Mutating a minibinder against a bacterial ketosteroid isomerase-like protein

The target is a bacterial ketosteroid isomerase-like protein. Its binding site is a stretch of beta sheet, together with adjoining loops and helices.

Target sequence: MDARTKQHQLDTAAMAAIVDALAKAKSRQDIDAAMAVYHPQCVLEAPPFGSRREGSAQIHASLEGFFSLFPDYAVSLQGQAVSGDTLVSWGSIHLTLTGTPGGQVPNGKRATVPVFILFRFRDDRVIWESFNFDLASLCRQSGVSLDAFASASN

Starting binder, 68 residues: DQEVTIEEFYEILLEEFKEKVKEQADEDESEEEIKEELTFIESMIDRVVEILAEDNGDGDSNIKFIRR

Computed backbone of the complex, before any changes:
């Protein structure tokens, strides 16, 4: 491995710009723009769903599924902070649940819930994302029970 | 850009969210619903602090706020 493949550490403003671009892409359901932000080896975790996706193909499929469930998803970022190579962003997400894996019928109301999203970066792209929102509140506002998102493994 | 300790970050972030939850609560929201949201927020801030402390290693690096 030669020295030119070693990172240039992103400054805080560059990290924030990358995250802002991703947030804007996702808020308009622009999967191609979102995928341009993700490193090909990125890991995307969504702990409320118990999911972990690795690599471009799995992340692309995850975004397709997510925007099918929440076709009006948007995020309002209120603040960001950096420590080392990790950026945390926080705010609210706004989204209308259209269905559930278990067949519960949502009430069609748009929910607003808190979100905390963590990022790490490689080669000026997101290499890791942890997408954390209040699933209990989403379910309550949507009129479904929390187990509406039970694992599809059964 | 403001640098704060992990403890200051925790306090600042918790207060921001407490204020937001109060501003967004409507008259129909129960105390139980508000408590659930605050519990989620506190648990997430705890988790965020743990992750940021791990990345900084020796604790010689502070957390850098990006003001909006």
């Amino acid at each position: 491995m030669d020295a030119r493949t070693k990172q240039h550490q992103l400054d805080t403003a560059a990290m924030a710009a990358i995250v802002d671009a991703l947030a804007k892409a996702k808020s308009r359901q622009d999967i191609d723009a979102a995928m341009a932000v993700y490193h090909p080896q990125c890991v995307l975790e969504a702990p409320p769903f118990g999911s972990r996706r690795e690599g471009s193909a799995q992340i692309h499929a995850s975004l397709e599924g997510f925007f099918s469930l929440f076709p009006d998803y948007a995020v309002s970022l209120q603040g960001q902070a950096v420590s080392g190579d990790t950026l945390v962003s926080w705010g609210s997400i706004h989204l209308t649940l259209t269905g559930t894996p278990g067949g519960q019928v949502p009430n069609g109301k748009r929910a607003t819930v808190p979100v905390f999203i963590l990022f790490r970066f490689r080669d000026d792209r997101v290499i890791w994302e942890s997408f954390n929102f209040d699933l209990a509140s989403l379910c309550r506002q949507s009129g479904v029970s929390l187990d509406a998102f039970a694992s599809a493994s059964n | 850009d403001q640098e704060v300790t992990i403890e200051e970050f925790y306090e600042i972030l918790l207060e921001e969210f407490k204020e937001k939850v109060k501003e967004q609560a409507d008259e129909d929201e129960s105390e139980e619903e508000i408590k659930e949201e605050l519990t989620f927020i506190e648990s997430m801030i705890d988790r965020v602090v743990e992750i940021l402390a791990e990345d900084n290693g020796d604790g010689d690096s502070n957390i850098k706020f990006i003001r909006r």

All structures here are computer models, and the effects on binding are predicted from them, not measured.

The binder lays two helices over the target's Trp90, Pro114, Phe116 and Leu118, and pairs a strand with the target's Gln80 and Val82. Each mutant is built on the running best, initially this starting design.

The first mutant combines Phe9Tyr, Glu37Arg and Phe65Ile, and its predicted binding is worse than that of the running best. Binder residue 9 keeps its contacts with the target's Ala81 and Trp90, and residue 37 stays peripheral. The binder's Phe65 rested against that same tryptophan, which isoleucine no longer reaches. Losing this aromatic contact is a plausible cause, though it is not isolated.

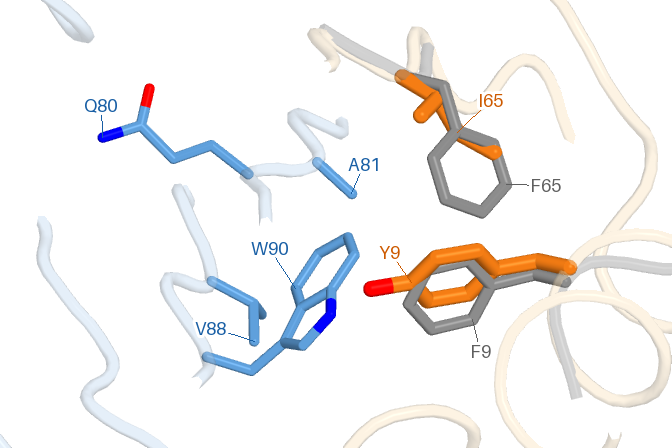
Phe9Tyr and Phe65Ile near target Ala81 and Trp90, with old side chains gray, new ones orange and target residues blue. Only one of the repeated predictions is pictured each time, with dashes for its possible hydrogen bonds; some don't hold up in repeat predictions, and the text doesn't count them.

The binder bearing Glu29Met and Asp55Ser is predicted to outperform the running best. Loop residue 29 gives up only a glancing contact with the target's Arg140. On the second helix, serine keeps the hydrogen bond to the target's Thr86 and replaces the salt bridge to its Arg120 with a hydrogen bond. A small neutral group may cost less to desolvate here. Both mutations are kept.

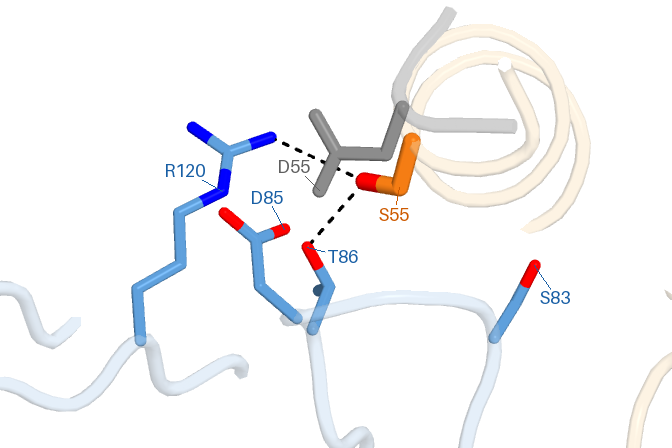
Asp55Ser beside target Thr86 and Arg120.

Together, Phe17Ser, Lys20Arg and Ile45Gln lower predicted binding. The binder's Phe17 covered the target's Trp90 and Phe116, and its Ile45 also met Phe116; neither polar replacement holds on to the target. Arg20 lies against the target's Gln78 but lacks the lysine's hydrogen bond to target Ser92. Stripping nonpolar cover from the aromatic patch probably matters most.

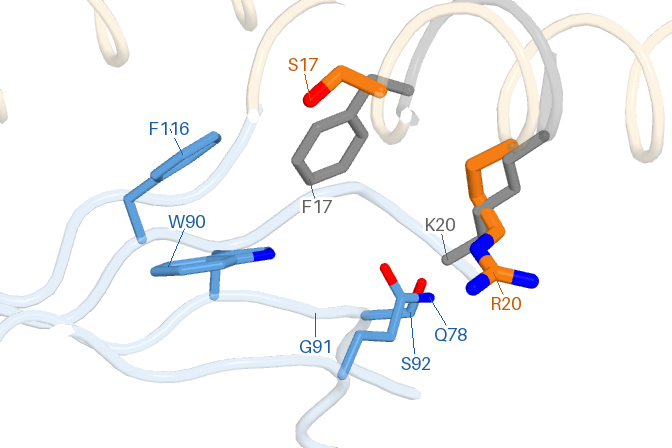
Phe17Ser and Lys20Arg near target Gln78, Trp90, Ser92 and Phe116.

With Ile51Val and Lys64Ser, predicted binding is on par with the running best. Binder residue 51 trades the target's Leu118 for its Trp128. Residue 64 loses contact with the target's Thr12 but keeps its backbone hydrogen bond to target Val82, a bond that needs no long side chain. Neither mutation is carried forward.

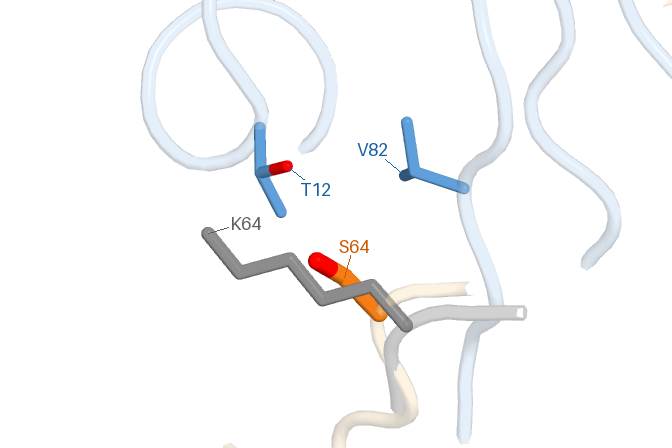
Lys64Ser beside target Thr12 and Val82.

The Ile63Ala mutant is predicted to underperform the running best. The isoleucine only grazes the target's Ala81, Val82 and Ser83, so its direct contacts explain little. The binder's Ser55 does lose its hydrogen bond to the target's Arg120. Perhaps the beta-branched side chain steadies the binder's strand and the helix beside it.

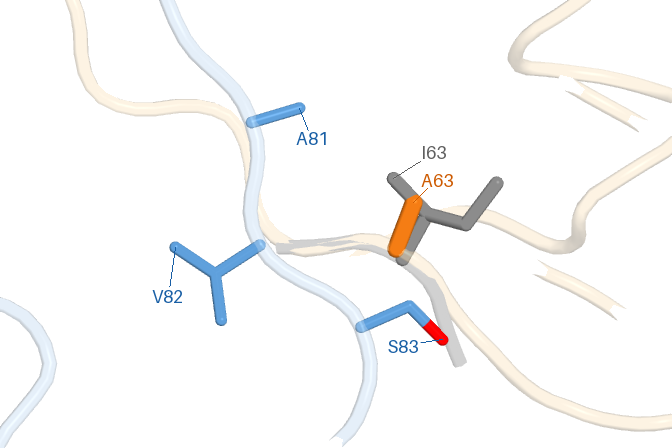
Ile63Ala near target Ala81, Val82 and Ser83.

Glu33Gln with Glu37Ile keeps predicted binding steady. The binder's Gln33 still leans on the target's Arg140, without the salt bridge, while Ile37 makes only fleeting contact where glutamate met the target's Pro114. The ion pair seems dispensable, as exposed ones often are. The running best stands.

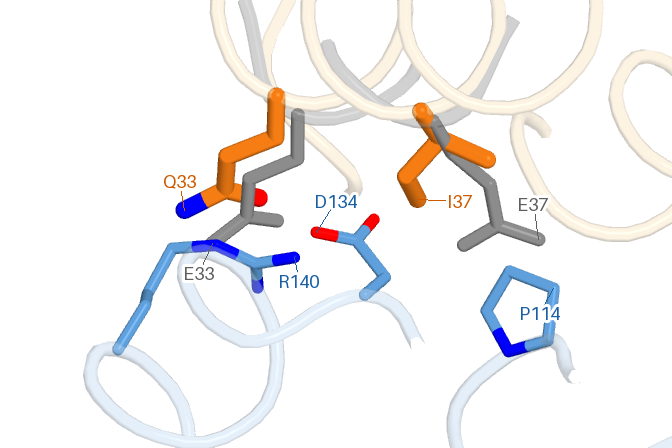
Glu33Gln and Glu37Ile near target Pro114, Asp134 and Arg140.

After Ser61Asp and Ile66Arg, modelled binding matches that of the running best, which stays in place. Binder residue 61 is clear of the target in either form. Arg66 preserves both the contact and the backbone hydrogen bond with the target's Gln80, suggesting that strand pairing matters more here than side-chain character.

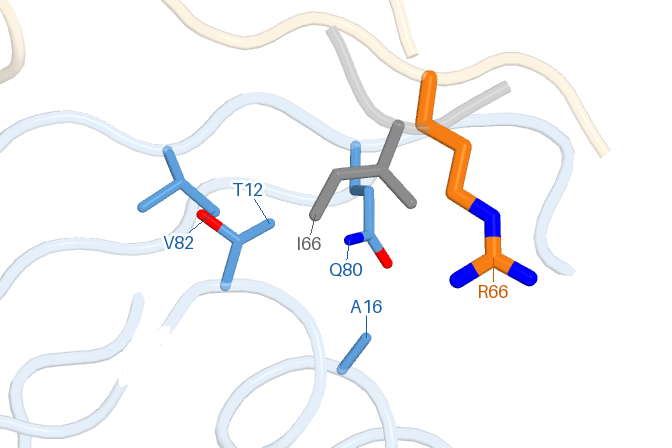
Ile66Arg near target Thr12, Ala16, Gln80 and Val82.

The binder bearing Phe9Trp, Phe40Tyr and Asn62Leu is expected to bind less well than the running best. Trp9 leaves the target's Ala81 and spreads over its Val88, Trp90 and Phe116. The binder's Tyr40 abandons the target's Pro114, Phe116 and Phe133 for the stretch from Asp134 to Ala136, while residue 62 stays marginal. Enlarging both rings may disturb the fit, but neither can be blamed alone.

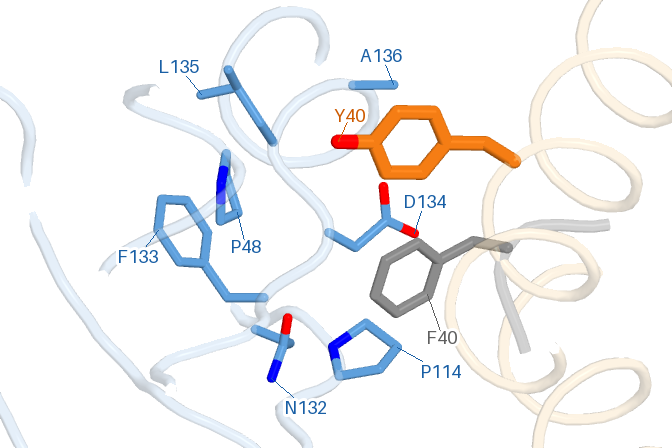
Phe40Tyr among target Pro114, Phe133, Asp134, Leu135 and Ala136.

Phe17Trp raises predicted binding and is carried forward. The indole retains the phenylalanine's contacts with the target's Trp90 and Phe116 and extends to its Gly91 and Pro114. Glycine has no side chain, so it plausibly leaves room for a broad ring to settle on the sheet. Some second-helix contacts with the target's Phe116 and Leu118 lapse, but this lone substitution evidently more than compensates.

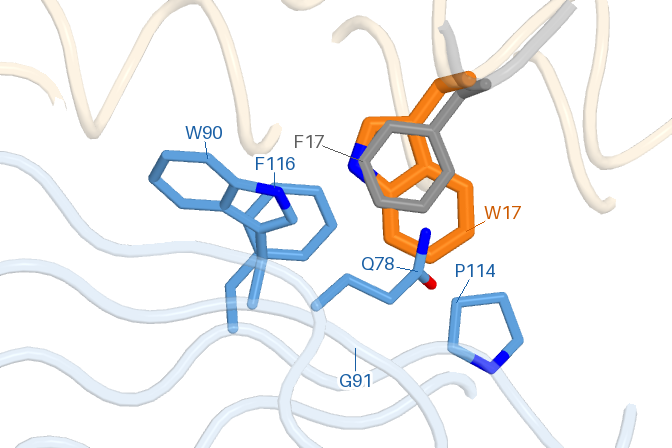
Phe17Trp against target Trp90, Gly91, Pro114 and Phe116.

Predicted binding after Ile41Leu and Arg68Glu is far worse than that of the running best. The binder's Leu41 keeps the target's Pro114 but loses its Phe116. The terminal Arg68 formed a salt bridge with the target's Asp20, lay along its Leu77 and Gln78, and paired with the Gln78 backbone. Glutamate loses all of this. Repulsion from that aspartate probably frees the strand's end, though the leucine may contribute.

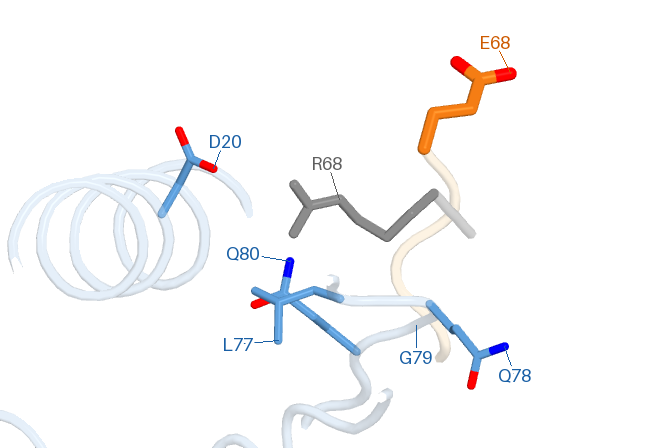
Arg68Glu near target Asp20, Leu77 and Gln78.

The mutant with Lys64Ala and Ile66Val performs like the running best in the predictions and is set aside. The binder's Ala64 lets go of the target's Thr12, while Val66 still touches it. Backbone hydrogen bonds to the target's Val82 and Gln80 both survive, which is presumably why the shorter side chains suffice.

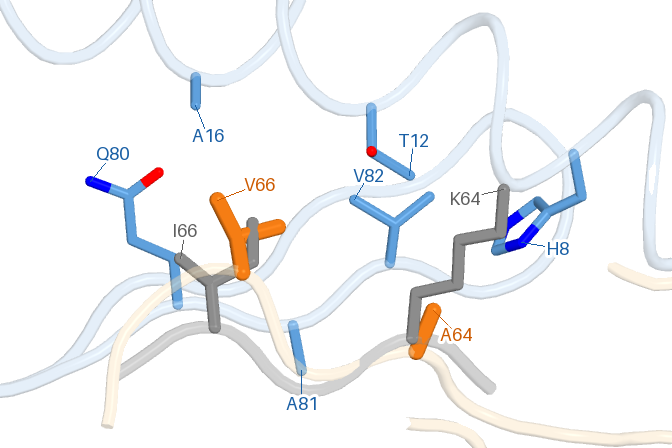
Lys64Ala and Ile66Val near target Thr12, Gln80 and Val82.

Arg68Asn leaves predicted binding unchanged, so arginine stays. Asparagine loses the salt bridge to the target's Asp20, but keeps the contacts and backbone pairing at its Leu77 and Gln78, and adds a hydrogen bond to the Leu77 backbone. Positive charge is therefore not essential; set beside the glutamate mutant, this suggests that what counts is keeping the terminus seated.

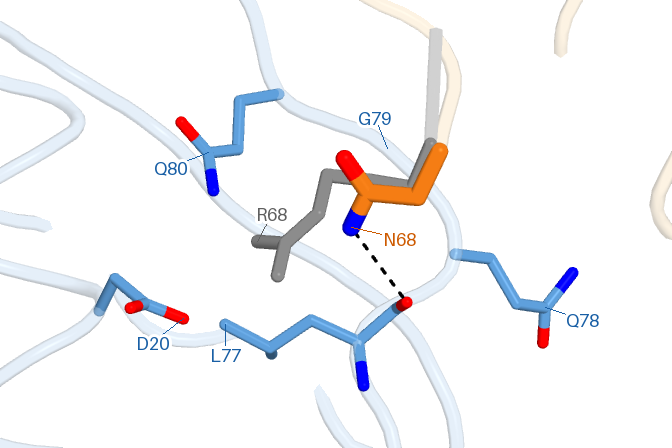
Arg68Asn near target Asp20, Leu77 and Gln78.

With Phe65Met and Ile66Val, computed binding is level with the running best, and neither is kept. The binder's Val66 loses the target's Thr12 but remains paired with its Gln80. Met65 still reaches the target's Trp90, as the earlier isoleucine did not, so reach may matter more here than aromaticity.

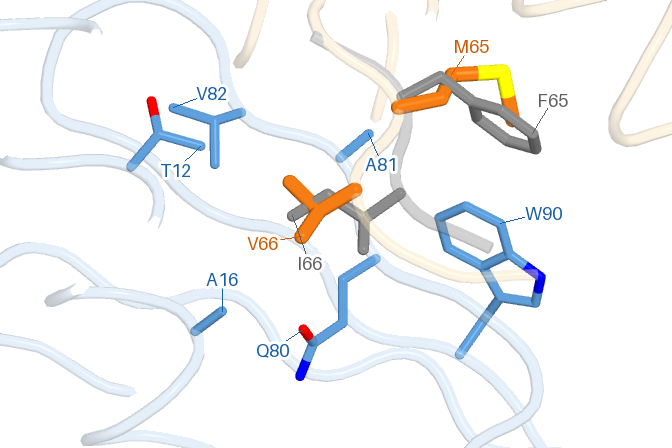
Phe65Met and Ile66Val near target Thr12, Gln80 and Trp90.

The binder bearing Leu13Met, Val48Ser and Lys64Ser is predicted to outperform the running best, and replaces it. Met13 keeps the leucine's contact with the target's Trp90 and adds its Phe116. The binder's Ser48 stays against the target's Val88, and Ser64 again gives up target Thr12 while holding the backbone pairing. Flexible methionine bridging the aromatic rings is an attractive explanation, but the gain belongs to the combination.

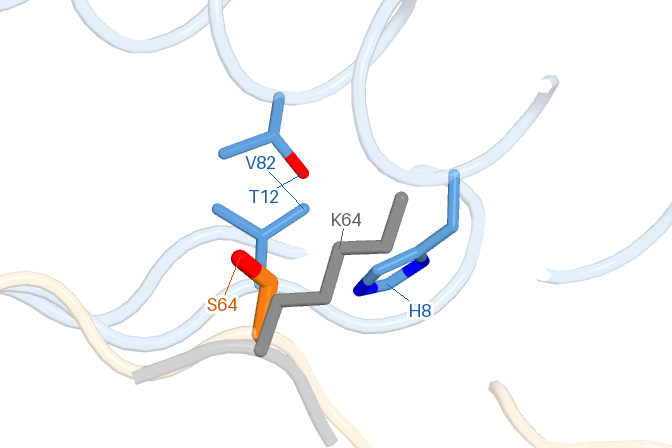
Lys64Ser near target His8, Thr12 and Val82.

Asp26Glu with Arg68Asn holds predicted binding steady and is not adopted. Binder residue 26 makes no lasting contact before or after. Asn68 again exchanges the salt bridge to the target's Asp20 for a hydrogen bond to its Leu77 backbone, while retaining those to target Gln78 and Gln80. The terminus remains anchored.

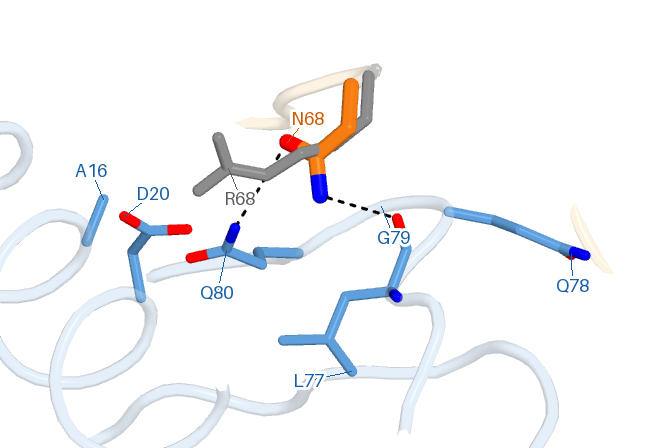
Arg68Asn near target Asp20, Leu77, Gln78 and Gln80.

After Gln2Val, Glu37Gln and Phe40Arg, predicted binding is on par with the running best, so none is kept. Binder residue 2 stays off the interface. Gln37 turns a like-charge approach to the target's Asp134 into a hydrogen bond. Arg40 forms a salt bridge with that aspartate, giving up the phenylalanine's contacts with the target's Pro114, Asn132 and Phe133. Polar gains appear to offset the lost packing.

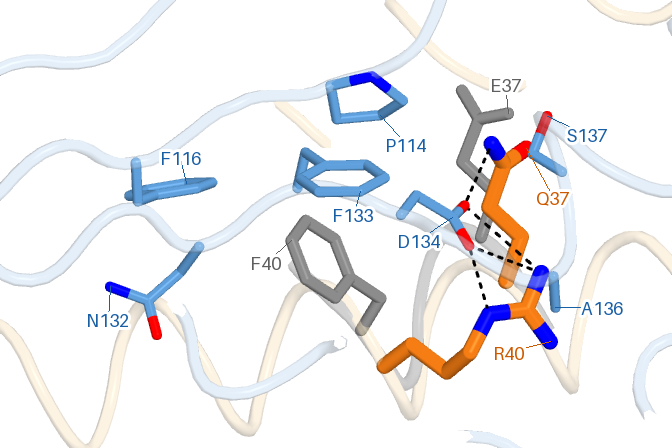
Glu37Gln and Phe40Arg near target Pro114, Phe133 and Asp134.

The best design overall carries Leu13Met, Phe17Trp, Glu29Met, Val48Ser, Asp55Ser and Lys64Ser. It is predicted to bind far better than the start, with a confidently modelled interface.

Final sequence: DQEVTIEEFYEIMLEEWKEKVKEQADEDMSEEEIKEELTFIESMIDRSVEILAESNGDGDSNISFIRR

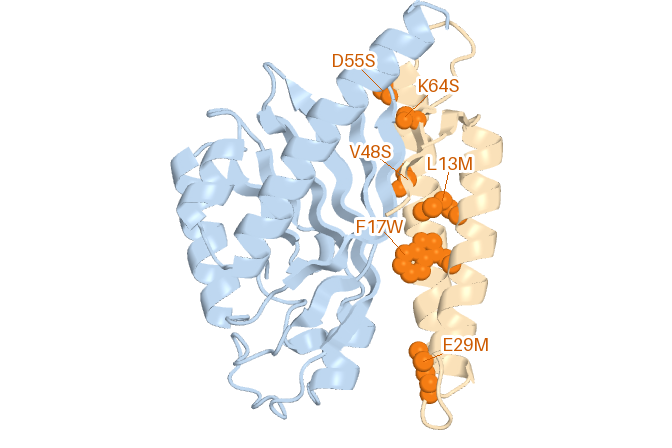
The final complex, with the target pale blue, the binder pale orange and the mutated side chains as orange spheres.

The predictions favor nonpolar cover over the target's Trp90, Pro114 and Phe116. Tryptophan at binder position 17 has the clearest support, accompanied by Phe9, Met13, Ile41, Ile45 and phenylalanine or methionine at 65. Serines at binder positions 48 and 55 suit the sheet near the target's Val88 and Ser83, though each arrived with other mutations. Binder position 40 accepts phenylalanine or, alongside Gln37, an arginine facing the target's Asp134.

They also favor an intact binder strand paired with the target's Gln78, Gln80 and Val82. Side chains at binder positions 64 and 66 can vary, but 63 prefers isoleucine to alanine, and 68 takes arginine or asparagine. The changes to avoid, each seen only in combination, are polar replacements at binder positions 17 and 45, enlarging the rings at both 9 and 40, and an acidic residue at 68 beside the target's Asp20.